# Shaping a nanobody against a nucleotidyltransferase domain

A protein surface that mixes leucine, methionine and cysteine with lysine, arginine and glutamate poses a double problem: a binder must cover the greasy side chains while leaving the charged ones either water or a partner. Here that surface is a largely helical patch on a polymerase beta nucleotidyltransferase domain-containing protein from Pseudomonadota.

Target sequence: MNPDVSAAHKLIRCSLPPEAAKLWLFGSRARGDARRWSDIDIAVEPLRRLPPGLLAELREMLAESSLLLDVDLVDLSAASPALRNVIKEEGIAWND

Starting nanobody (VHH): EVQLVESGGGLVQAGGSLRLSCVASGITLGNGPMAWYRQPPGNERDWVATIWGSRTLYADSVKGRFTVSRDNAKNTLYLQMNSLEPEDTATYYCWDQDHKIWGQGTLVTVSS

Folding the sequences together gives this model.
């Protein structure tokens, strides 16, 4: 697994335990056609109400981090129906 | 045996301050993600703050009042809590993401 993918997952999970949200890897890394420099696409599926502002803070921290790859963090509950379907069909749920 | 042990909780008046400590034993704390959570009476455990390396992240409800820090020489995670409100009353837990362990909790009661 790419070190940036592992680091992003750990940071998100530290602030969002499994009982609060399901996490999905999606996009090219889930499809298996990612290049080394491909973005990291992560979807958050809330199982209960998320702390207000948490995703915005996580996006900011990830963007300002030493990670080499860009992280796209999507709130699945606010995603378009089309994107939700893609994530459910092609996404890989993280085992935590 | 690997443990996280919180301390520093107690009874405090609204507007007061407390500093919580979370001492690790059986492991050496590094720069990995650690967090503080709290469980108000009769409620679910809520995220409070996360530290990863030198970066910190806070729940909106505590931003500007609480500060998380880590002293690796003392193998300890801290939570400085200022301007405490009755709504901050909870059992506070520390969490180590790399080792997936919780502390036992320390009770903070804020009276008006």
């Amino acid at each position: 697994m790419n070190p940036d993918v592992s680091a992003a997952h750990k940071l998100i999970r530290c602030s969002l335990p499994p009982e609060a949200a399901k996490l999905w890897l999606f996009g090219s890394r889930a499809r298996g056609d990612a290049r080394r420099w491909s973005d990291i696409d992560i979807a958050v599926e809330p199982l209960r109400r998320l702390p207000p502002g948490l995703l915005a803070e996580l996006r900011e921290m990830l963007a300002e981090s030493s990670l080499l790859l860009d992280v796209d963090l999507v709130d699945l509950s606010a995603a378009s129906p089309a994107l939700r379907n893609v994530i459910k069909e092609e996404g890989i749920a993280w085992n935590d | 045996e690997v443990q996280l042990v919180e301390s520093g909780g107690g009874l405090v008046q609204a507007g007061g301050s407390l500093r919580l400590s979370c001492v690790a034993s059986g492991i050496t704390l590094g720069n990995g993600p650690m967090a503080w959570y709290r469980q108000p009476p009769g409620n679910e455990r809520d995220w409070v703050a996360t530290i990863w390396g030198s970066r910190t992240l806070y729940a909106d409800s505590v931003k500007g009042r609480f500060t998380v820090s880590r002293d690796n020489a003392k193998n300890t995670l801290y939570l400085q809590m200022n301007s405490l409100e009755p709504e901050d009353t909870a059992t506070y837990y520390c969490w180590d993401q790399d080792h997936k362990i919780w502390g036992q909790g320390t009770l903070v009661t804020v009276s008006s």

Every structure and outcome here is predicted by computer, and none is measured. Residues are numbered sequentially along each chain, without an antibody numbering scheme. Each trial makes one or more swaps in the working design, the best binder so far, and is compared with it.

## The CDR2 loop and its partners in CDR1 and CDR3

What does S54->D do in the binder's CDR2? The variant ranks higher and becomes the working design. Neither serine nor aspartate keeps steady contact with the target, so the contacts do not explain the gain.

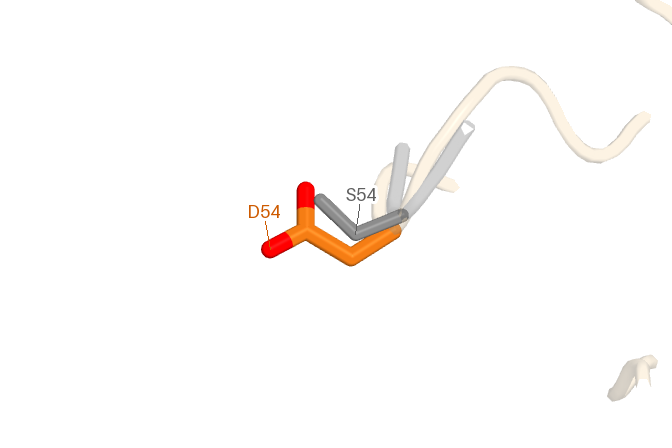
S54->D, with the old side chain gray and the new one orange; target residues, blue in close-ups, are too distant to be drawn here. Dashes in these pictures mark polar contacts in a single prediction; the text counts only contacts that most of the models share.

How does the binder fare with R55->Y in CDR2 and D98->K in CDR3? It ranks far lower. R55 rests against target M61 and D98 forms a salt bridge with target K10, whereas the variant cannot be placed reliably. Lysine facing lysine could turn attraction into repulsion, though the tyrosine may contribute too.

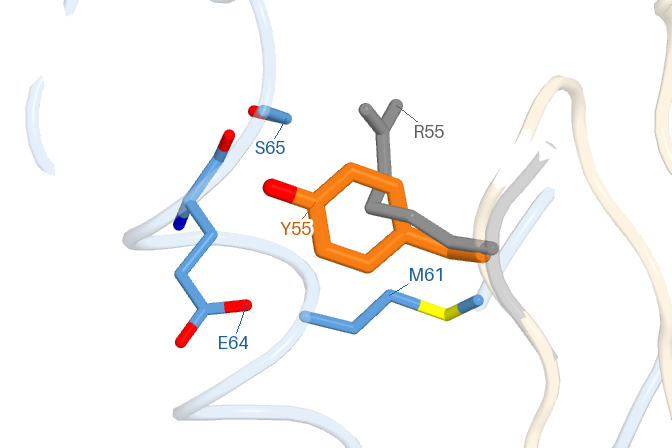
R55->Y, laid onto the working design's pose, beside target M61, E64 and S65.

What follows from P33->G in CDR1 with T50->L in CDR2? This pair ranks much lower. Binder P33 lies against target K10 and C14, while T50 touches target C14 and hydrogen-bonds to S15. No dependable complex emerges afterward, perhaps because glycine gives up proline's rigid ring and leucine lacks threonine's hydroxyl.

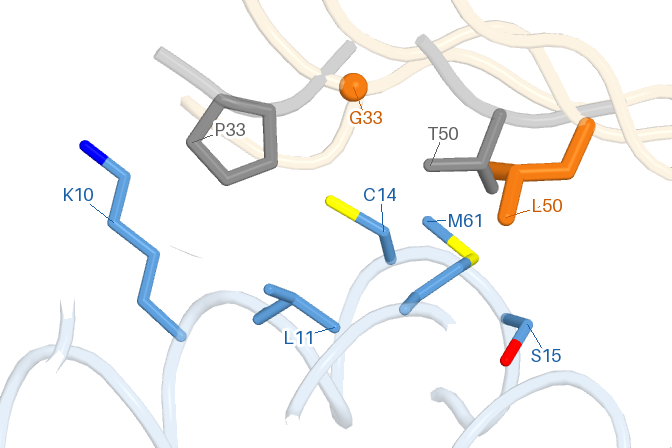
T50->L and P33->G with target K10, L11, C14, S15 and M61.

Where do the acidic swaps L57->D in CDR2 and Q97->E in CDR3 leave the design? It ranks far lower. Binder L57 nestles against target E57, L58 and M61, and Q97 lies along target K10, R13 and C14, hydrogen-bonding to the C14 backbone. The variant's placement is uncertain. Aspartate would bring charge to a greasy patch beside another acid, and glutamate lacks the amide's hydrogen-bond donor, so either could be responsible.

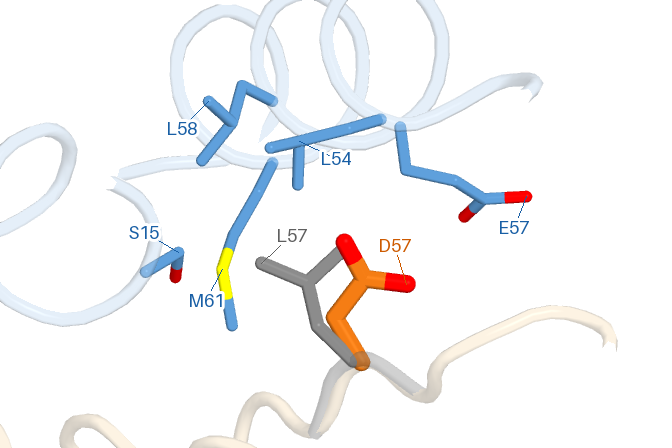
L57->D, overlaid on the working design's pose, near target E57, L58 and M61.

What happens when CDR2 takes both T50->R and R55->W? The result ranks much lower. The contacts of T50 with target C14 and S15, and of R55 with target M61, give way to no clear arrangement. A long, charged arginine may not fit where threonine sits, although its effect is not separated from tryptophan's.

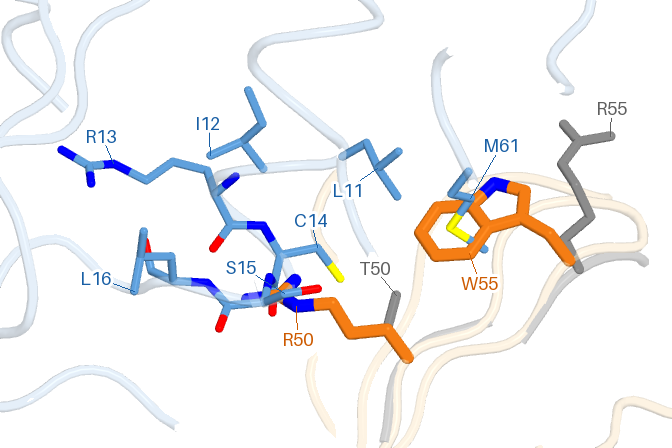
R55->W and T50->R, laid onto the working design's pose, with target L11, C14, S15 and M61.

And if the swaps are P33->S and R55->G? The binder ranks far lower. Proline's contact with target K10 and C14 and arginine's with target M61 are both disturbed, and the variant finds no convincing position. Lost contact surface and looser loops are both plausible causes.

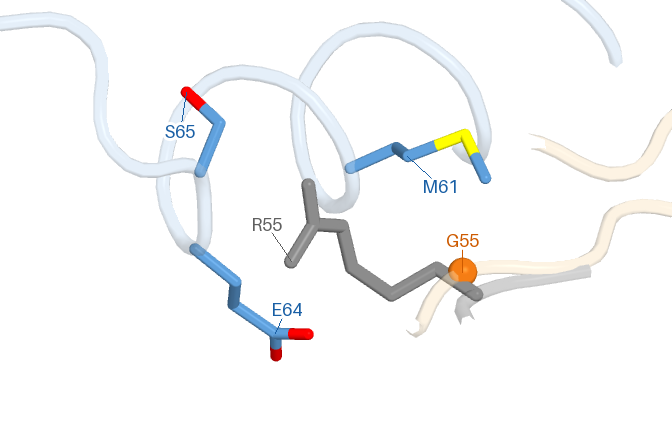
R55->G, overlaid on the working design's pose, near target M61, E64 and S65.

## The helical surfaces around target C14 and M61

How do L57->Y in CDR2 and W95->F in CDR3 compare with the working design? Together they rank far lower. The binder sits differently: Y57 meets target G53, L54 and E57, where leucine meets E57, L58 and M61. Binder W95 touches target C14, but F95 has no lasting contact. Added bulk at one position or reduced bulk at the other may drive the shift.

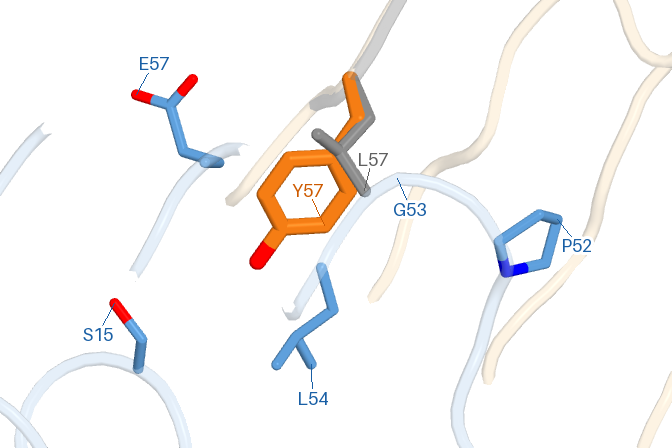
L57->Y, with the earlier binder laid onto the new pose, beside target G53, L54 and E57.

What does Q97->I do alone? It ranks much lower. Glutamine lies against target K10, R13 and C14 and hydrogen-bonds to the C14 backbone; with isoleucine, the complex cannot be modelled with confidence. This trial isolates the position, suggesting that a branched hydrocarbon cannot replace glutamine's reach and polar tip.

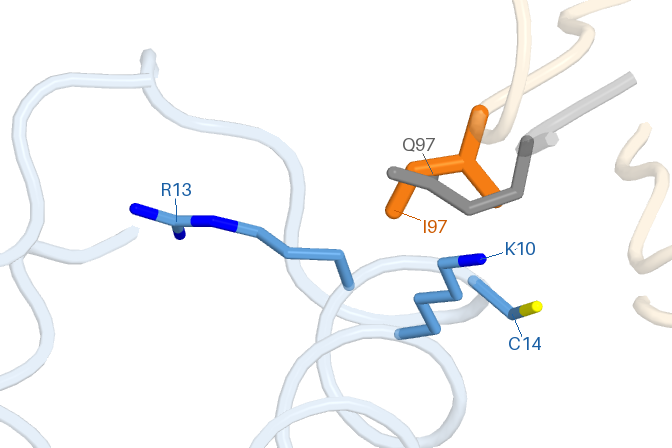
Q97->I with target K10, R13 and C14.

What comes of R55->K with L57->N? The variant ranks far lower. Both original side chains touch target M61, with leucine also reaching target E57 and L58, and the new binder has no trustworthy placement. Lysine preserves the charge, so polar asparagine on a greasy patch is the likelier cause, though this is an inference.

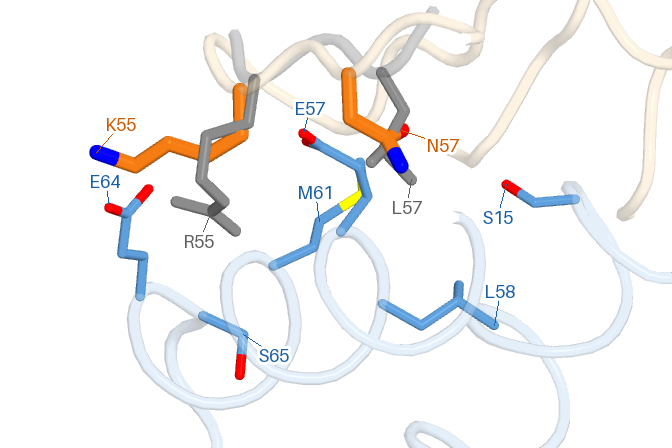
L57->N and R55->K near target E57, L58, M61 and E64.

How does the interface respond to P33->W and T50->W? The design ranks much lower. Compact P33 and T50 both sit against target C14, with threonine also bonded to target S15. No reliable fit appears for the tryptophans, whose large rings probably crowd this helix.

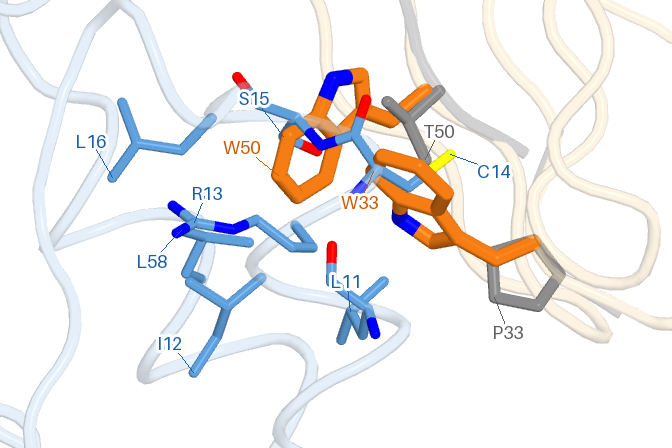
T50->W and P33->W, laid onto the working design's pose, with target L11, C14, S15 and L58.

What about T50->N together with W95->F? This combination ranks far lower. Binder T50 and W95 both contact target C14, and their replacements leave the binding position unresolved. Asparagine can hydrogen-bond, but it may miss threonine's geometry toward target S15. W95->F also appears in an earlier large drop, so the smaller ring is equally suspect.

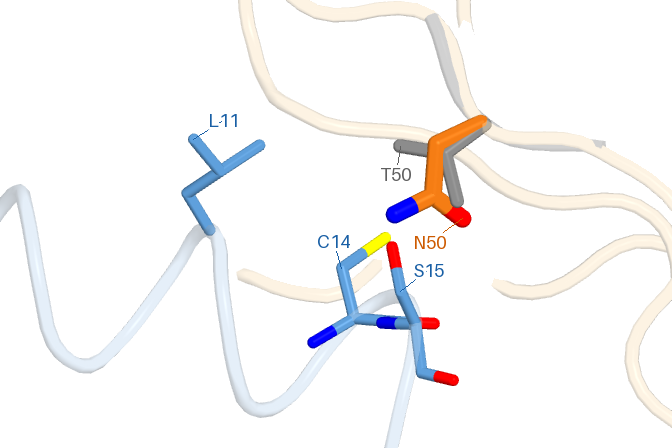
T50->N, overlaid on the working design's pose, beside target L11, C14 and S15.

Where do W52->V and L57->I, both in CDR2, place the binder? It ranks higher, and both swaps enter the working design. W52 covers target L11, M61 and S65, whereas valine reaches only L11. Isoleucine keeps target E57 and M61 but loses L58. Meanwhile, binder R55 gains a salt bridge with target E60, which may offset the reduced packing. Neither swap can be credited alone.

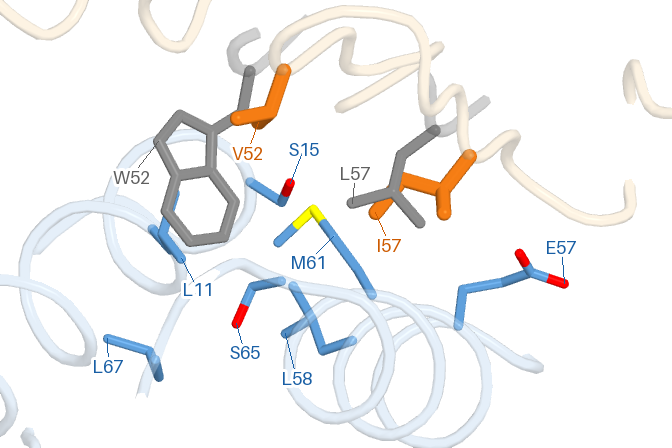
L57->I and W52->V with target L11, E57, L58, M61 and S65.

## CDR1 and CDR3 beside target K10

What is the effect of Q97->W? The variant ranks far lower. Glutamine's contacts with target K10, R13 and C14, including the backbone hydrogen bond, give way to an uncertain complex. Tryptophan has a donor too, but on a bulky, rigid ring. Together with the isoleucine and glutamate variants, this suggests a need for a slender, well-placed donor.

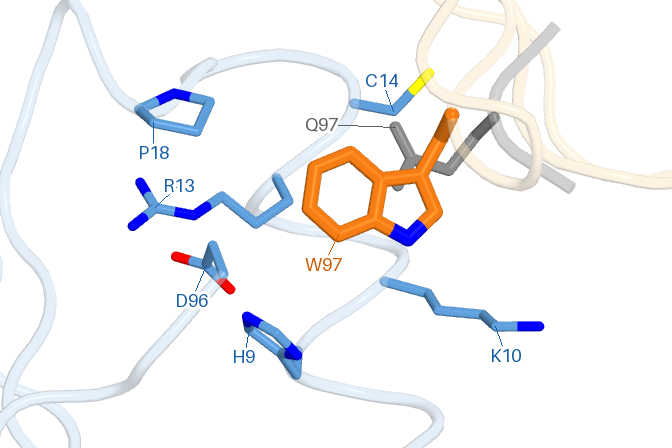
Q97->W near target H9, K10, R13 and C14.

How do P33->A and D98->E fare? They rank much lower. Alanine retains proline's contact with target C14 but not K10, while E98 preserves the salt bridge to target K10. Binder Q97 also loses its hydrogen bond to the target C14 backbone. Keeping the charge pair is apparently insufficient when the neighboring contacts slip.

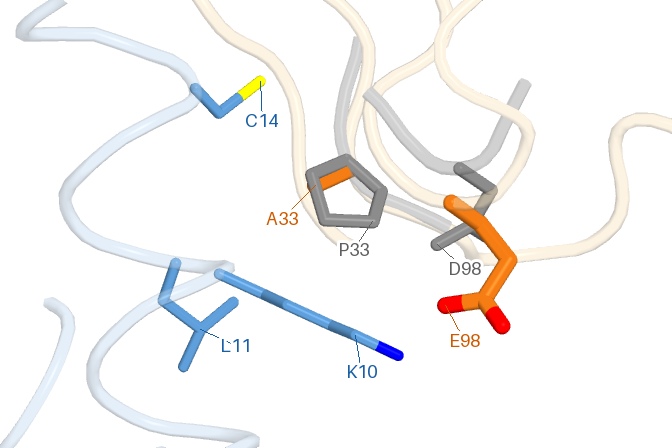
P33->A and D98->E with target K10, L11 and C14.

What results from P33->D with Y58->F in CDR2? The binder ranks far lower. Aspartate only grazes target K10, L11 and C14, where proline sits firmly against K10 and C14. Either ring at binder position 58 merely brushes target E57. Both W95's contact and Q97's hydrogen bond with target C14 disappear, which points toward position 33 without isolating it.

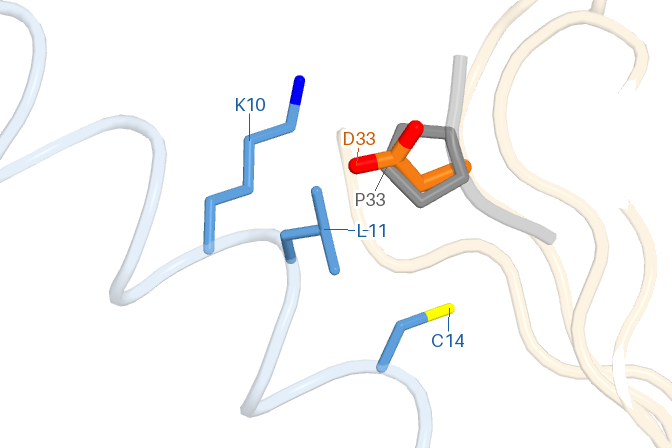
P33->D beside target K10, L11 and C14.

## In and around the CDR1 and CDR2 contacts

What do I51->Y and V52->W do together? The design ranks higher, and both are carried forward. Valine touches only target L11, while the restored tryptophan spreads across L11, M61, S65 and L67. Binder I57 gains target L58, and R55 loses its bridge to target E60. Broader nonpolar coverage may explain the gain. Position 51 has no steady target contact before or after, but tyrosine could act indirectly.

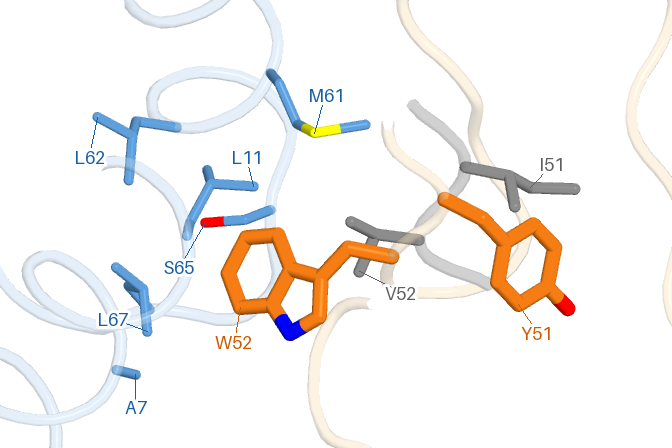
V52->W and I51->Y with target L11, M61, S65 and L67.

How does M34->H in CDR1 compare? It ranks about the same, so the working design keeps methionine. Both side chains only skim target C14, which suggests that little of the interface depends on this choice.

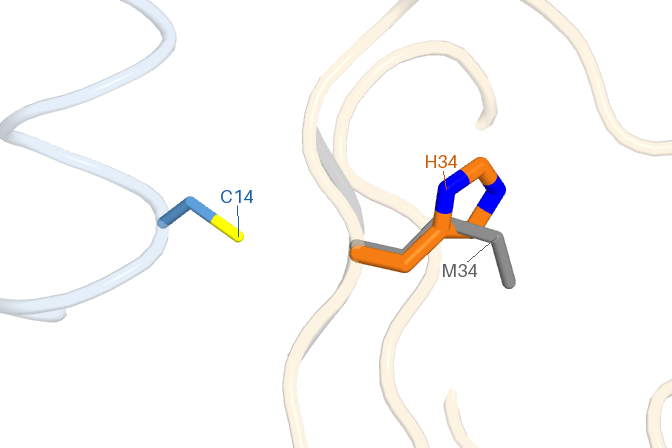
M34->H beside target C14.

What does R55->Q do by itself? The ranking is essentially unchanged, and arginine stays. In the working design, R55 now lies against target E64 and forms a salt bridge with it, while glutamine makes only glancing contact with target M61, E64 and S65. The bridge seems to add little, perhaps because water competes well for these charges.

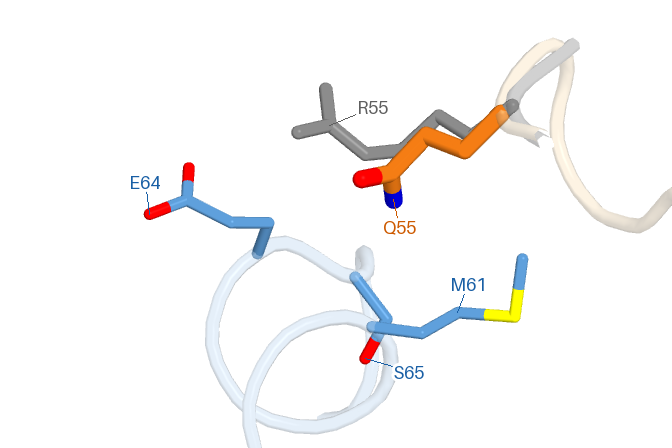
R55->Q with target M61, E64 and S65.

## The whole interface

The best design overall carries I51->Y, S54->D and L57->I, with the original tryptophan back at position 52. It ranks far higher than the starting nanobody, and its interface is predicted with confidence.

Its sequence: EVQLVESGGGLVQAGGSLRLSCVASGITLGNGPMAWYRQPPGNERDWVATYWGDRTIYADSVKGRFTVSRDNAKNTLYLQMNSLEPEDTATYYCWDQDHKIWGQGTLVTVSS

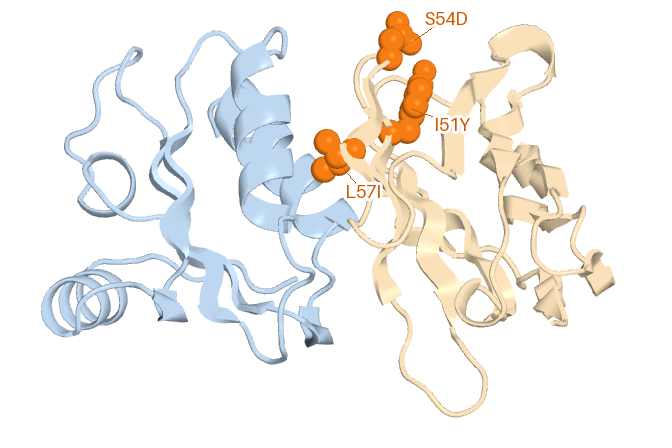
The final complex, with the target pale blue, the binder pale orange and the side chains that differ from the start as orange spheres.

The predictions favor a close fit around target C14. That means compact proline at binder position 33, threonine at 50 to hydrogen-bond with target S15, tryptophan at 95, and glutamine at 97 to reach the target backbone, with D98 paired to target K10. The evidence is most direct for Q97, since the others are changed only in pairs.

Around target M61, they favor nonpolar side chains: leucine or isoleucine at binder position 57 and, alongside Y51, tryptophan at 52, although valine is tolerated there alongside I57. Aspartate is preferred to serine at 54 for reasons the contacts leave open, while 34 accepts histidine and 55 accepts glutamine. The framework adds contacts that no trial tests: Y37 with the target C14 and S15 backbone, W47 with target S15, P51 and L54, E44 and R45 with target R48, and K63 with target E57.

The designs that the predictions disfavor replace P33, T50 or Q97, shrink W95, alter D98, or put a polar or aromatic side chain at binder position 57.